Client: The target is BTH_I0359, a protein from Burkholderia thailandensis. Its site is mostly helical, with a little strand and loop alongside, and the binder is an antibody Fv.

Target: MQMIYNSPNYCVVEFPPQDGHHAMNSGGYEIVDKNAQREIFIDGELAARFREHVKQLIQAEPSLDEVDEFLGQFDSLMTQPVVLH

Starting design: VH: QVQLVQSGAEVKKPGASVKVSCKASGYTSTSYDINWMRQAPGQGLEWMGWISFLSGYTTYADKFQGRVTFTLDTSISTAYMELSRLRSDDTAVYYCARSKVVLGNLDYWGQGTLVTVSS VL: DVVMTQSPLSLPVTLGQPASISCRSSQSSQNSVLSSLLHWYLQKPGQSPQLLIYLVSNRASGVPDRFSGSGSGTDFTLKISRVEAEDVGVYYCMQTSQIPFTFGQGTKLEIK

In silico complex, binder last:
Amino acid sequence: MQMIYNSPNYCVVEFPPQDGHHAMNSGGYEIVDKNAQREIFIDGELAARFREHVKQLIQAEPSLDEVDEFLGQFDSLMTQPVVLH
Amino acid sequence: QVQLVQSGAEVKKPGASVKVSCKASGYTSTSYDINWMRQAPGQGLEWMGWISFLSGYTTYADKFQGRVTFTLDTSISTAYMELSRLRSDDTAVYYCARSKVVLGNLDYWGQGTLVTVSS
Amino acid sequence: DVVMTQSPLSLPVTLGQPASISCRSSQSSQNSVLSSLLHWYLQKPGQSPQLLIYLVSNRASGVPDRFSGSGSGTDFTLKISRVEAEDVGVYYCMQTSQIPFTFGQGTKLEIK
Repeated sequence: MQMIYNSPNYCVVEFPPQDGHHAMNSGGYEIVDKNAQREIFIDGELAARFREHVKQLIQAEPSLDEVDEFLGQFDSLMTQPVVLH
Repeated sequence: QVQLVQSGAEVKKPGASVKVSCKASGYTSTSYDINWMRQAPGQGLEWMGWISFLSGYTTYADKFQGRVTFTLDTSISTAYMELSRLRSDDTAVYYCARSKVVLGNLDYWGQGTLVTVSS
Repeated sequence: DVVMTQSPLSLPVTLGQPASISCRSSQSSQNSVLSSLLHWYLQKPGQSPQLLIYLVSNRASGVPDRFSGSGSGTDFTLKISRVEAEDVGVYYCMQTSQIPFTFGQGTKLEIK
């Protein structure tokens, strides 16, 4: 796993895909809203769409505010409290 | 203040092409995708695909692959949908709508553009 | 393609009474987040569709609290606690968990 983004308001951890006959793990992302102290894990087709957009976003050399705005769309899905400790 | 304003109604003959515009205003257009839908008279909604204002990346529903092209002019915040080789069952109201990137919920819609295909 | 099936297709309701519209997906997601990519729209007569509910249960800006959404897995419901004259139109559910994105057939709500 690798932290790929860290701002005062959000962080994102990438979990790379794993290839194995016993597990179908396509990888995913953990997205944390630091202010709300909530998080979500996304995988499957949603993670694939997220990954594609993140590639495009990075190429545009975005500000922290622009990345935080993009990540804010997930706030409505964040029902899990951040695991502290 | 978010607006999506589409071009006017079109009448086309079978075999022609049509290009519908969708001008976005009132928000930073590069933060959202533009989706295209159509609705035949008296029928339901059909998703045709989307284009990213950030990158120009396109996704087309398989049904329209090869006949539809989405393009952008980012200098005027305008998306275009061109549908070729028109036939009578392409008669519909065509809508653009923006979505949040990735999640796909369509929060603002254009007013619709009636395209009539008749011989 | 994911088929979204709405029930009923025609819904006559007396003013002030509750209404309920069902939407069922032909495919379930193994992932609870993907099953949450379900949205509801209202198309009033002569108008473009407007977003009512996104991500199963979240009201869009300006939508009255008499509208509520619920569901999980393959089964989703839109409820109107007290129908008003302005609620007349065709209601659509839409899934965005898989491409192509697909709509239900629509439920026409009318005042009887």

Consultant: Every effect on binding here, like every structure, is computed rather than measured. Numbering is sequential along each chain; binder residues carry VH or VL, and the rest are the target's. Each trial is compared with the parent, the best design so far.

Client: What does VH V101Y/V102Y with VL N58Q do? In CDR-H3, VH Val101 touches His53, Phe70 and Gln73, and VH Val102 sits among Leu46, Arg49, Phe50, Phe70 and Phe74. VL Asn58 grazes Ser76.

Consultant: It ranks worse. Both tyrosines keep the old contacts, and VH Tyr102 adds hydrogen bonds, including one to His53, but VH Leu103 loses Phe74 and VL Leu37 loses Leu46. The rings may crowd their neighbours.

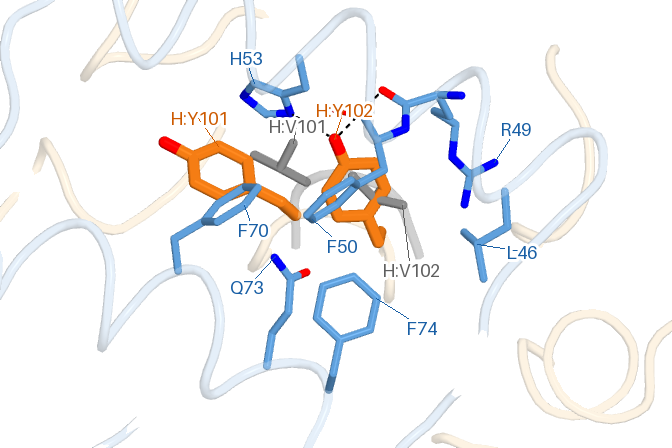
VH V101Y/V102Y near Arg49, His53 and Phe70, with old side chains gray, new ones orange and target residues blue. The close-ups each come from a single predicted structure, whose polar contacts are dashed; the text goes by what most predictions agree on, which may be fewer bonds.

Client: And VH L54Y/V101R? VH Leu54, in CDR-H2, rests against Gln56 and Leu57, and VH Val101 against His53 and Phe70.

Consultant: Predicted affinity is lower. VH Tyr54 reaches Ala60 and VH Lys100 gains a salt bridge with Glu69, but VH Arg101 lacks valine's backbone hydrogen bond to Gln73. That loss may matter, though either mutation could be responsible.

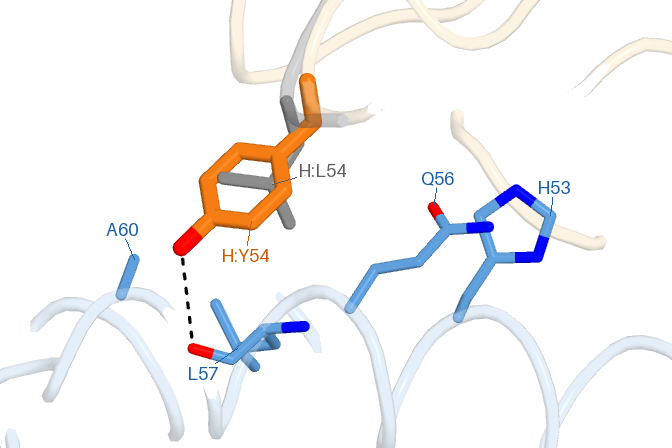
VH L54Y beside Gln56, Leu57 and Ala60.

Client: What about VH Y32F/L54Y? It replaces the same leucine, along with VH Tyr32, which has no lasting target contact.

Consultant: Predicted binding is weaker. VH Tyr54 meets Gln59 instead of Leu57, while VH Leu103 loses Leu77 and VL Leu34 loses Leu46. Poorer hydrophobic packing is a plausible cause.

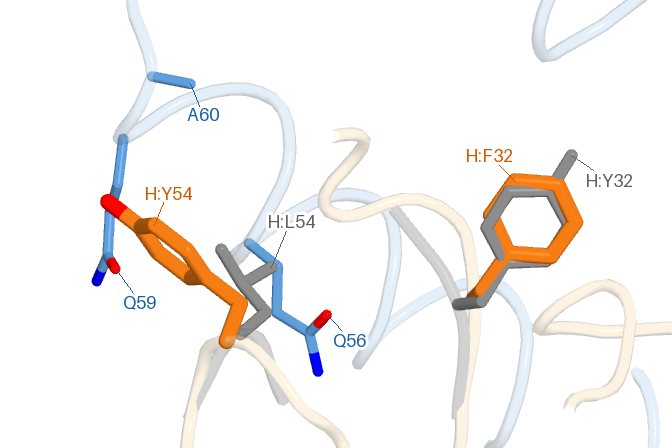
VH Y32F/L54Y with Gln56, Gln59 and Ala60, the parent overlaid on the new pose.

Client: How does VH L54Y/Y57G/L103V fare? VH Leu54 touches Gln56 and Leu57, VH Tyr57 lies against Glu52, and VH Leu103 covers Gln73, Phe74 and Leu77.

Consultant: It ranks worse. VH Tyr54 adds hydrogen bonds to the target backbone, but VH Gly57 loses Glu52 and VH Val103 reaches only Gln73. The smaller residues probably give up useful packing.

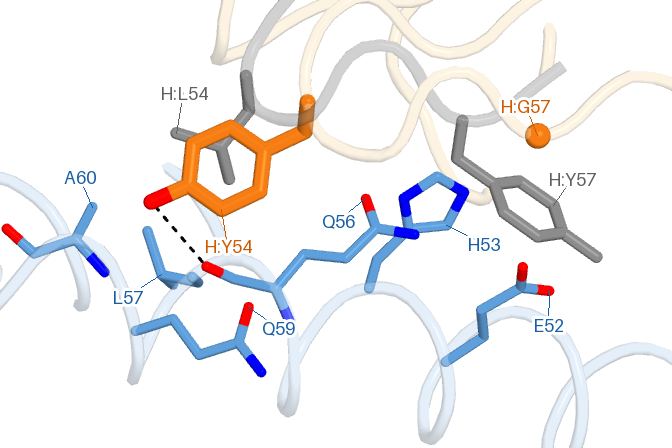
VH L54Y/Y57G near Glu52, Gln56 and Leu57.

Client: What of VH V102F alone, in the pocket lined by Leu46, Phe50, Phe70 and Phe74?

Consultant: The design is predicted to bind more weakly. The ring gains His53 and Gln73 but loses Leu46, and VH Leu54, VH Tyr57 and VH Leu103 all shed contacts. Although the pocket is aromatic, fitting another ring into it seems to disturb packing elsewhere.

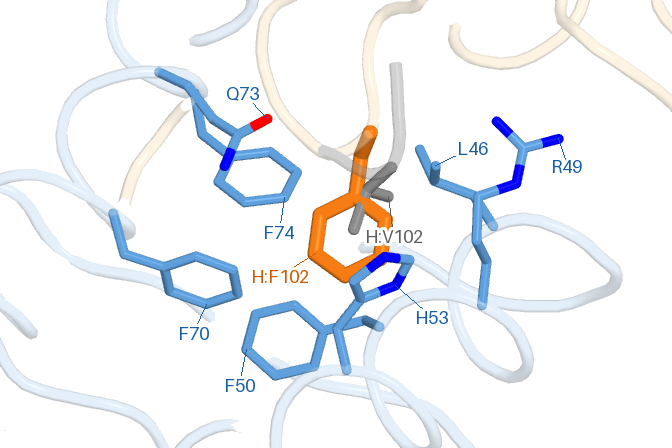
VH V102F among Leu46, Phe50, Phe70 and Phe74.

Client: In CDR-L3, VL Ile99 hydrogen-bonds to Glu45 through its backbone. What happens with VL I99H?

Consultant: Predicted affinity decreases. That bond survives and others appear elsewhere, while VH Val102 stops packing against Arg49. The contacts offer no clear explanation.

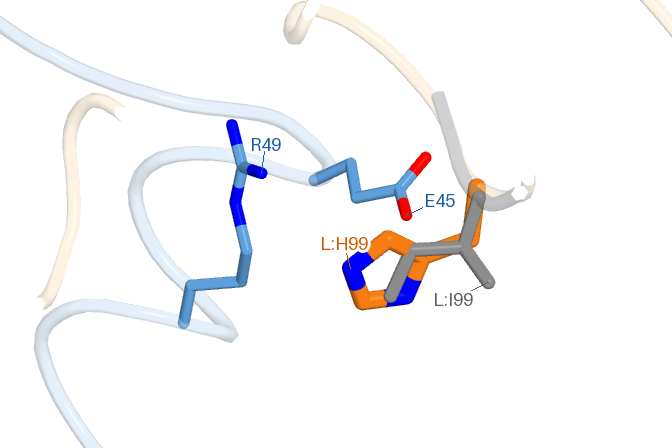
VL I99H beside Glu45 and Arg49.

Client: And VL T96E? The backbone of VL Thr96 hydrogen-bonds to Arg49.

Consultant: It ranks far worse, and no reliable bound structure emerges. Glutamate might seem a natural partner for arginine, but the original bond uses the backbone, so a new side chain need not point toward Arg49. The cause remains uncertain.

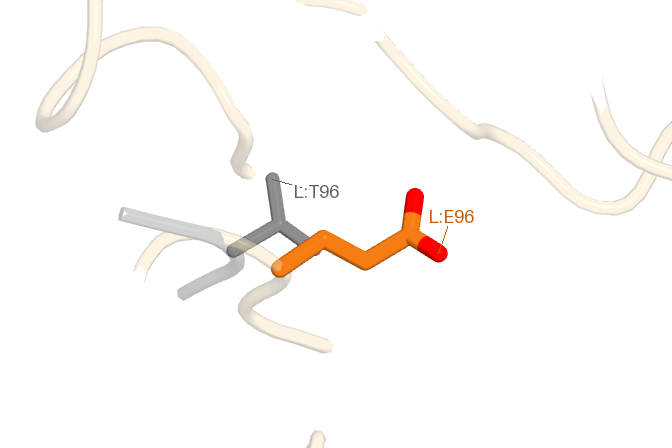
VL T96E, with no target residue close enough to draw.

Client: What about VH V102I/L103A with VL T96I? These replace the pocket valine, the leucine on Phe74 and Leu77, and the threonine bonded to Arg49.

Consultant: Predicted binding is far weaker, with a placement too uncertain to read contacts from. Alanine may remove needed hydrophobic surface, or VL Thr96 may be hard to replace; this trial cannot separate the mutations.

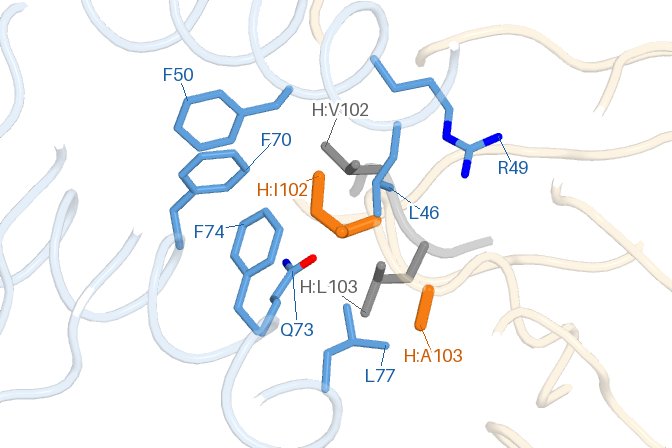
VH V102I/L103A with Leu46, Phe74 and Leu77.

Client: How about VH S52L/V101H with VL F101D? VH Ser52 brushes Gln56, VH Val101 contacts His53, Phe70 and Gln73, and VL Phe101 leans on Arg49.

Consultant: Predicted affinity is lower. VH Leu52 packs against His53 and Gln56, and VL Asp101 forms a salt bridge with Arg49. However, VH His101 and VH Val102 lack the backbone bonds to Gln73 and Arg49 respectively, which may outweigh those gains.

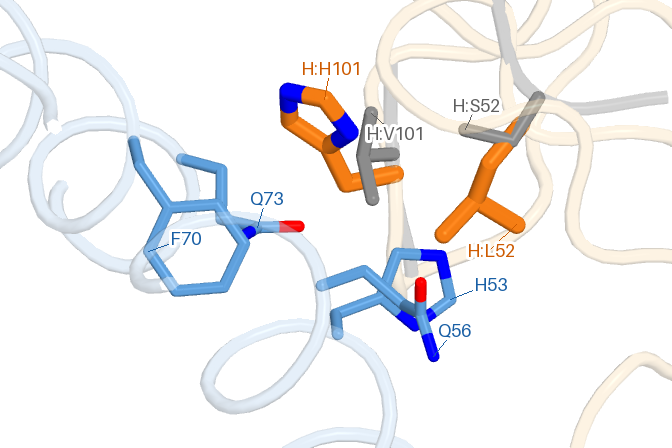
VH S52L/V101H near His53, Gln56 and Phe70.

Client: What does VH V102E with VL Y54T do? The valine occupies the hydrophobic pocket, and the framework residue VL Tyr54 just reaches Ser76.

Consultant: The ranking is about the same, so the starting design remains the parent. VH Glu102 forms a salt bridge with Arg49 and a hydrogen bond with His53, but leaves Leu46, Phe50 and Phe70. Polar gains at the rim may offset the lost packing.

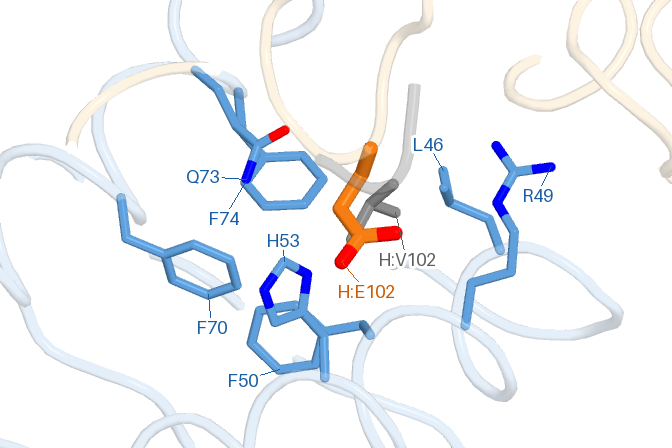
VH V102E with Arg49, His53 and Phe74.

Client: And VH S31N/D33N/K100E? In CDR-H1, VH Ser31 grazes Glu69 and VH Asp33 has no stable contact; VH Lys100 lies against Gln73.

Consultant: Predicted affinity increases, and this becomes the parent. VH Asn31 hydrogen-bonds to His53, packs against Phe70 and bonds to Gln73 through its backbone. VH Asn33 stays uninvolved and VH Glu100 keeps Gln73. The new VH Asn31 contacts may outweigh some lost CDR-H3 packing, but no mutation is tested alone.

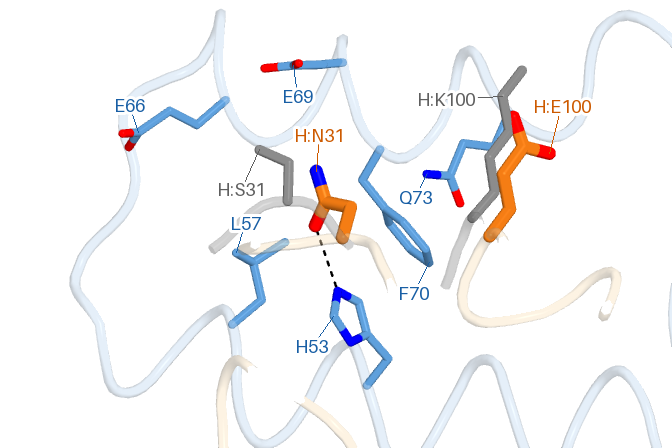
VH S31N/K100E near His53, Phe70 and Gln73.

Client: In CDR-L1, VL Val33 touches the strand residue Ile40. What comes of VL V33I?

Consultant: Predicted binding is essentially unchanged, and the parent stays. Isoleucine also touches Ile40, so its extra carbon apparently finds little more to cover.

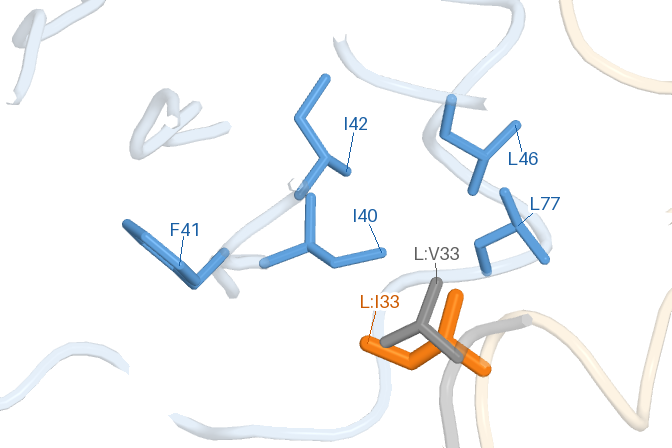
VL V33I beside Ile40, Phe41 and Ile42.

Client: What about VH N31Y/Y57G? VH Asn31 engages His53, Phe70 and Gln73, and VH Tyr57 rests on Glu52.

Consultant: Predicted affinity is much lower. VH Tyr31 keeps Gln73 but trades His53 and Phe70 for Glu66 and Glu69. VH Gly57 loses Glu52, and VH Val101 loses Phe70. The ring probably cannot substitute for the compact amide, though the glycine may also cost.

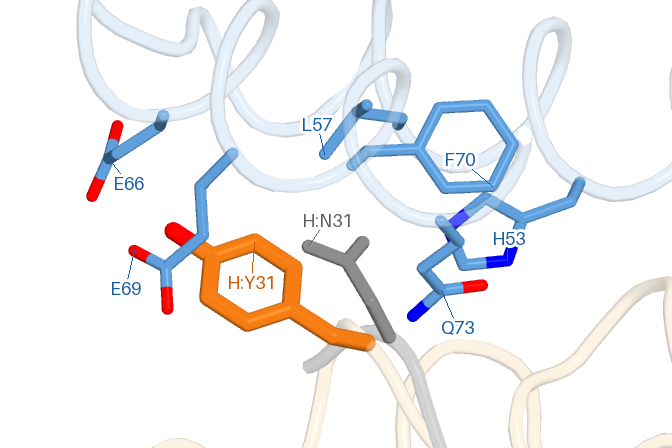
VH N31Y with His53, Glu66, Glu69 and Phe70.

Client: How does VH L54D/Y57K with VL F101R fare? VH Leu54 now covers His53, Gln56 and Leu57, VH Tyr57 meets Glu52, and VL Phe101 meets Arg49.

Consultant: It ranks far worse, and the Fv docks differently. VH Asp54 and VL Arg101 hold no steady contacts, while VH Lys57 lands near the similarly charged Arg38. Replacing packing surfaces with charges, including a positive one beside Arg49, likely disfavors the original arrangement.

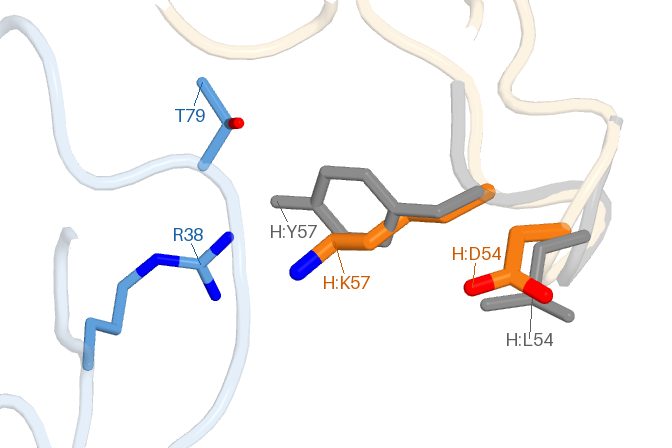
VH L54D/Y57K with Arg38 and Thr79, the parent overlaid on the new pose.

Client: And VH V101G/V102F? The first valine rests on His53 and Phe70, the second on Arg49, Phe70 and Phe74.

Consultant: This is predicted to bind much more weakly. The pose changes, leaving VH Gly101 without a partner and VH Phe102 on Ile40 and Phe41. A more flexible loop carrying a bulkier residue may fail to seat in the pocket.

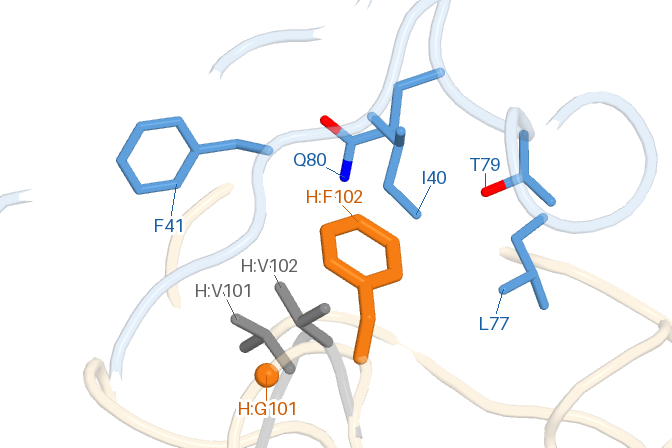
VH V101G/V102F with Ile40 and Phe41, the parent superimposed on the new pose.

Client: What does VH V101P do to that same contact with His53 and Phe70?

Consultant: Predicted binding is stronger, and the mutation is carried forward. Proline keeps both partners, while VH Val102 regains Phe50 and adds a backbone bond to Gln73. VH Asn31 exchanges its Gln73 bond for one to the Glu66 backbone. Proline's restricted backbone may hold the loop in a shape that fits the pocket.

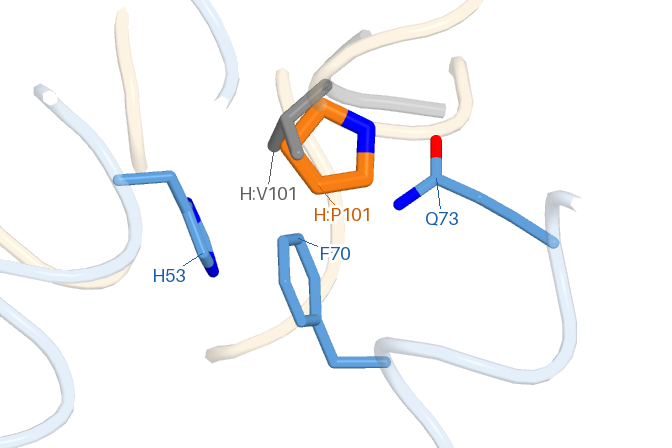
VH V101P beside His53, Phe70 and Gln73.

Client: What about VH V102W with VL N58H? VH Val102 fills the pocket, with backbone bonds to Arg49 and Gln73, and VL Asn58 skims Ser76.

Consultant: Predicted affinity decreases sharply, and the complex has no dependable pose. Tryptophan is probably too large, in keeping with the other rings tried there, although the histidine's share is unknown.

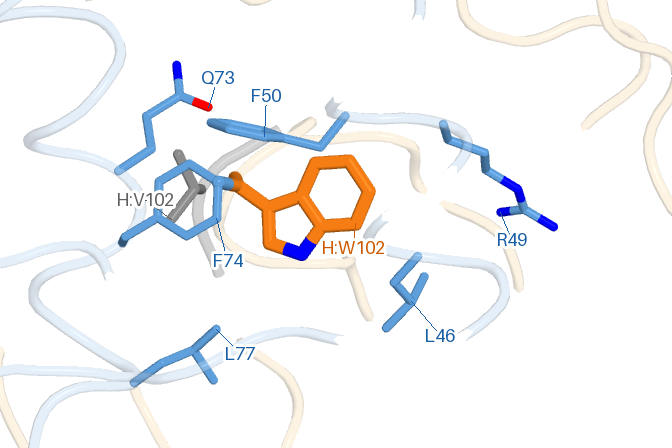
VH V102W with Leu46, Phe50 and Phe74, the parent overlaid on the new pose.

Client: And VH Y32K with VL V33F/T96W? VH Tyr32 brushes Glu69, VL Val33 touches Ile40, and VL Thr96 bonds to Arg49.

Consultant: The design ranks far worse and sits differently. VL Phe33 takes over the pocket around Leu46, Phe50 and Phe74, VL Trp96 only grazes Leu77, and VH Lys32 has no lasting partner. The added rings may favor a competing, poorer orientation.

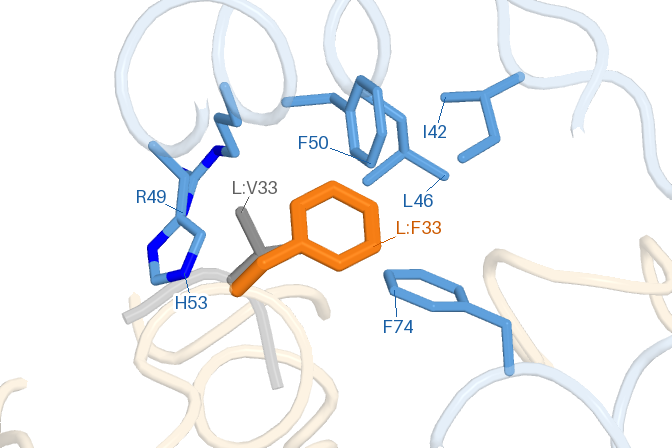
VL V33F among Leu46, Phe50 and Phe74, the parent superimposed on the new pose.

Client: What happens with VH F53R/N105Q? Neither VH Phe53 in CDR-H2 nor VH Asn105 in CDR-H3 has a steady target contact.

Consultant: Predicted affinity is slightly higher, so both are kept. Neither new residue engages the target, and VL Leu55 loses Ser76. The contacts do not explain this small gain.

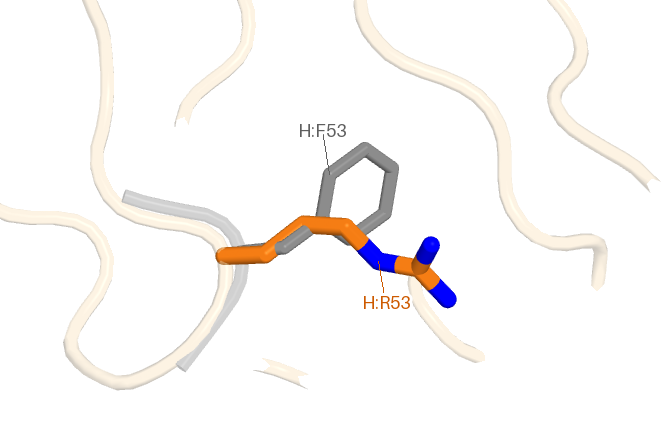
VH F53R, with no target residue near enough to show.

Client: Which design is best overall?

Consultant: The one carrying VH S31N/D33N/F53R/K100E/V101P/N105Q, with VL unchanged. It ranks far better than the start, and its interface is confidently predicted.

Final design: VH: QVQLVQSGAEVKKPGASVKVSCKASGYTSTNYNINWMRQAPGQGLEWMGWISRLSGYTTYADKFQGRVTFTLDTSISTAYMELSRLRSDDTAVYYCARSEPVLGQLDYWGQGTLVTVSS VL: DVVMTQSPLSLPVTLGQPASISCRSSQSSQNSVLSSLLHWYLQKPGQSPQLLIYLVSNRASGVPDRFSGSGSGTDFTLKISRVEAEDVGVYYCMQTSQIPFTFGQGTKLEIK

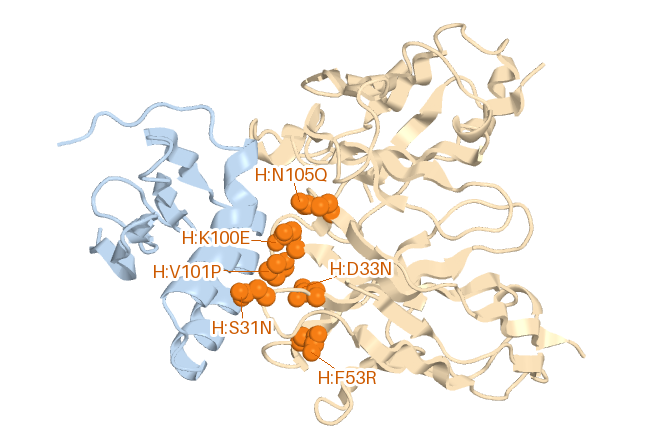
The final complex, with the target pale blue, the binder pale orange and side chains that differ from the start as orange spheres.

Client: What does this target want from a binder?

Consultant: The predictions favor a compact CDR-H3 tip: VH Pro101 against His53 and Phe70, a small hydrophobic VH Val102 in the pocket, and VH Leu103 long enough to reach Phe74 and Leu77, with backbone bonds to Arg49 and Gln73. Around it, VH Asn31 offers a short amide to His53 and Glu69, and VH Leu54 gives aliphatic packing on Gln56 and Leu57. VL Val33, VL Leu34 and VL Leu37 cover Ile40 and Leu46, while VL Thr96 and VL Phe101 hold Arg49.

They disfavor aromatic rings in place of VH Val102 and the replacements tried for VL Thr96 and VL Ile99. On evidence from combined mutations only, they also disfavor shortening VH Leu103, replacing VH Leu54 or VH Tyr57, and putting a charge at VL Phe101. Extra hydrogen bonds and salt bridges seldom raise predicted affinity here when they come at the expense of existing packing.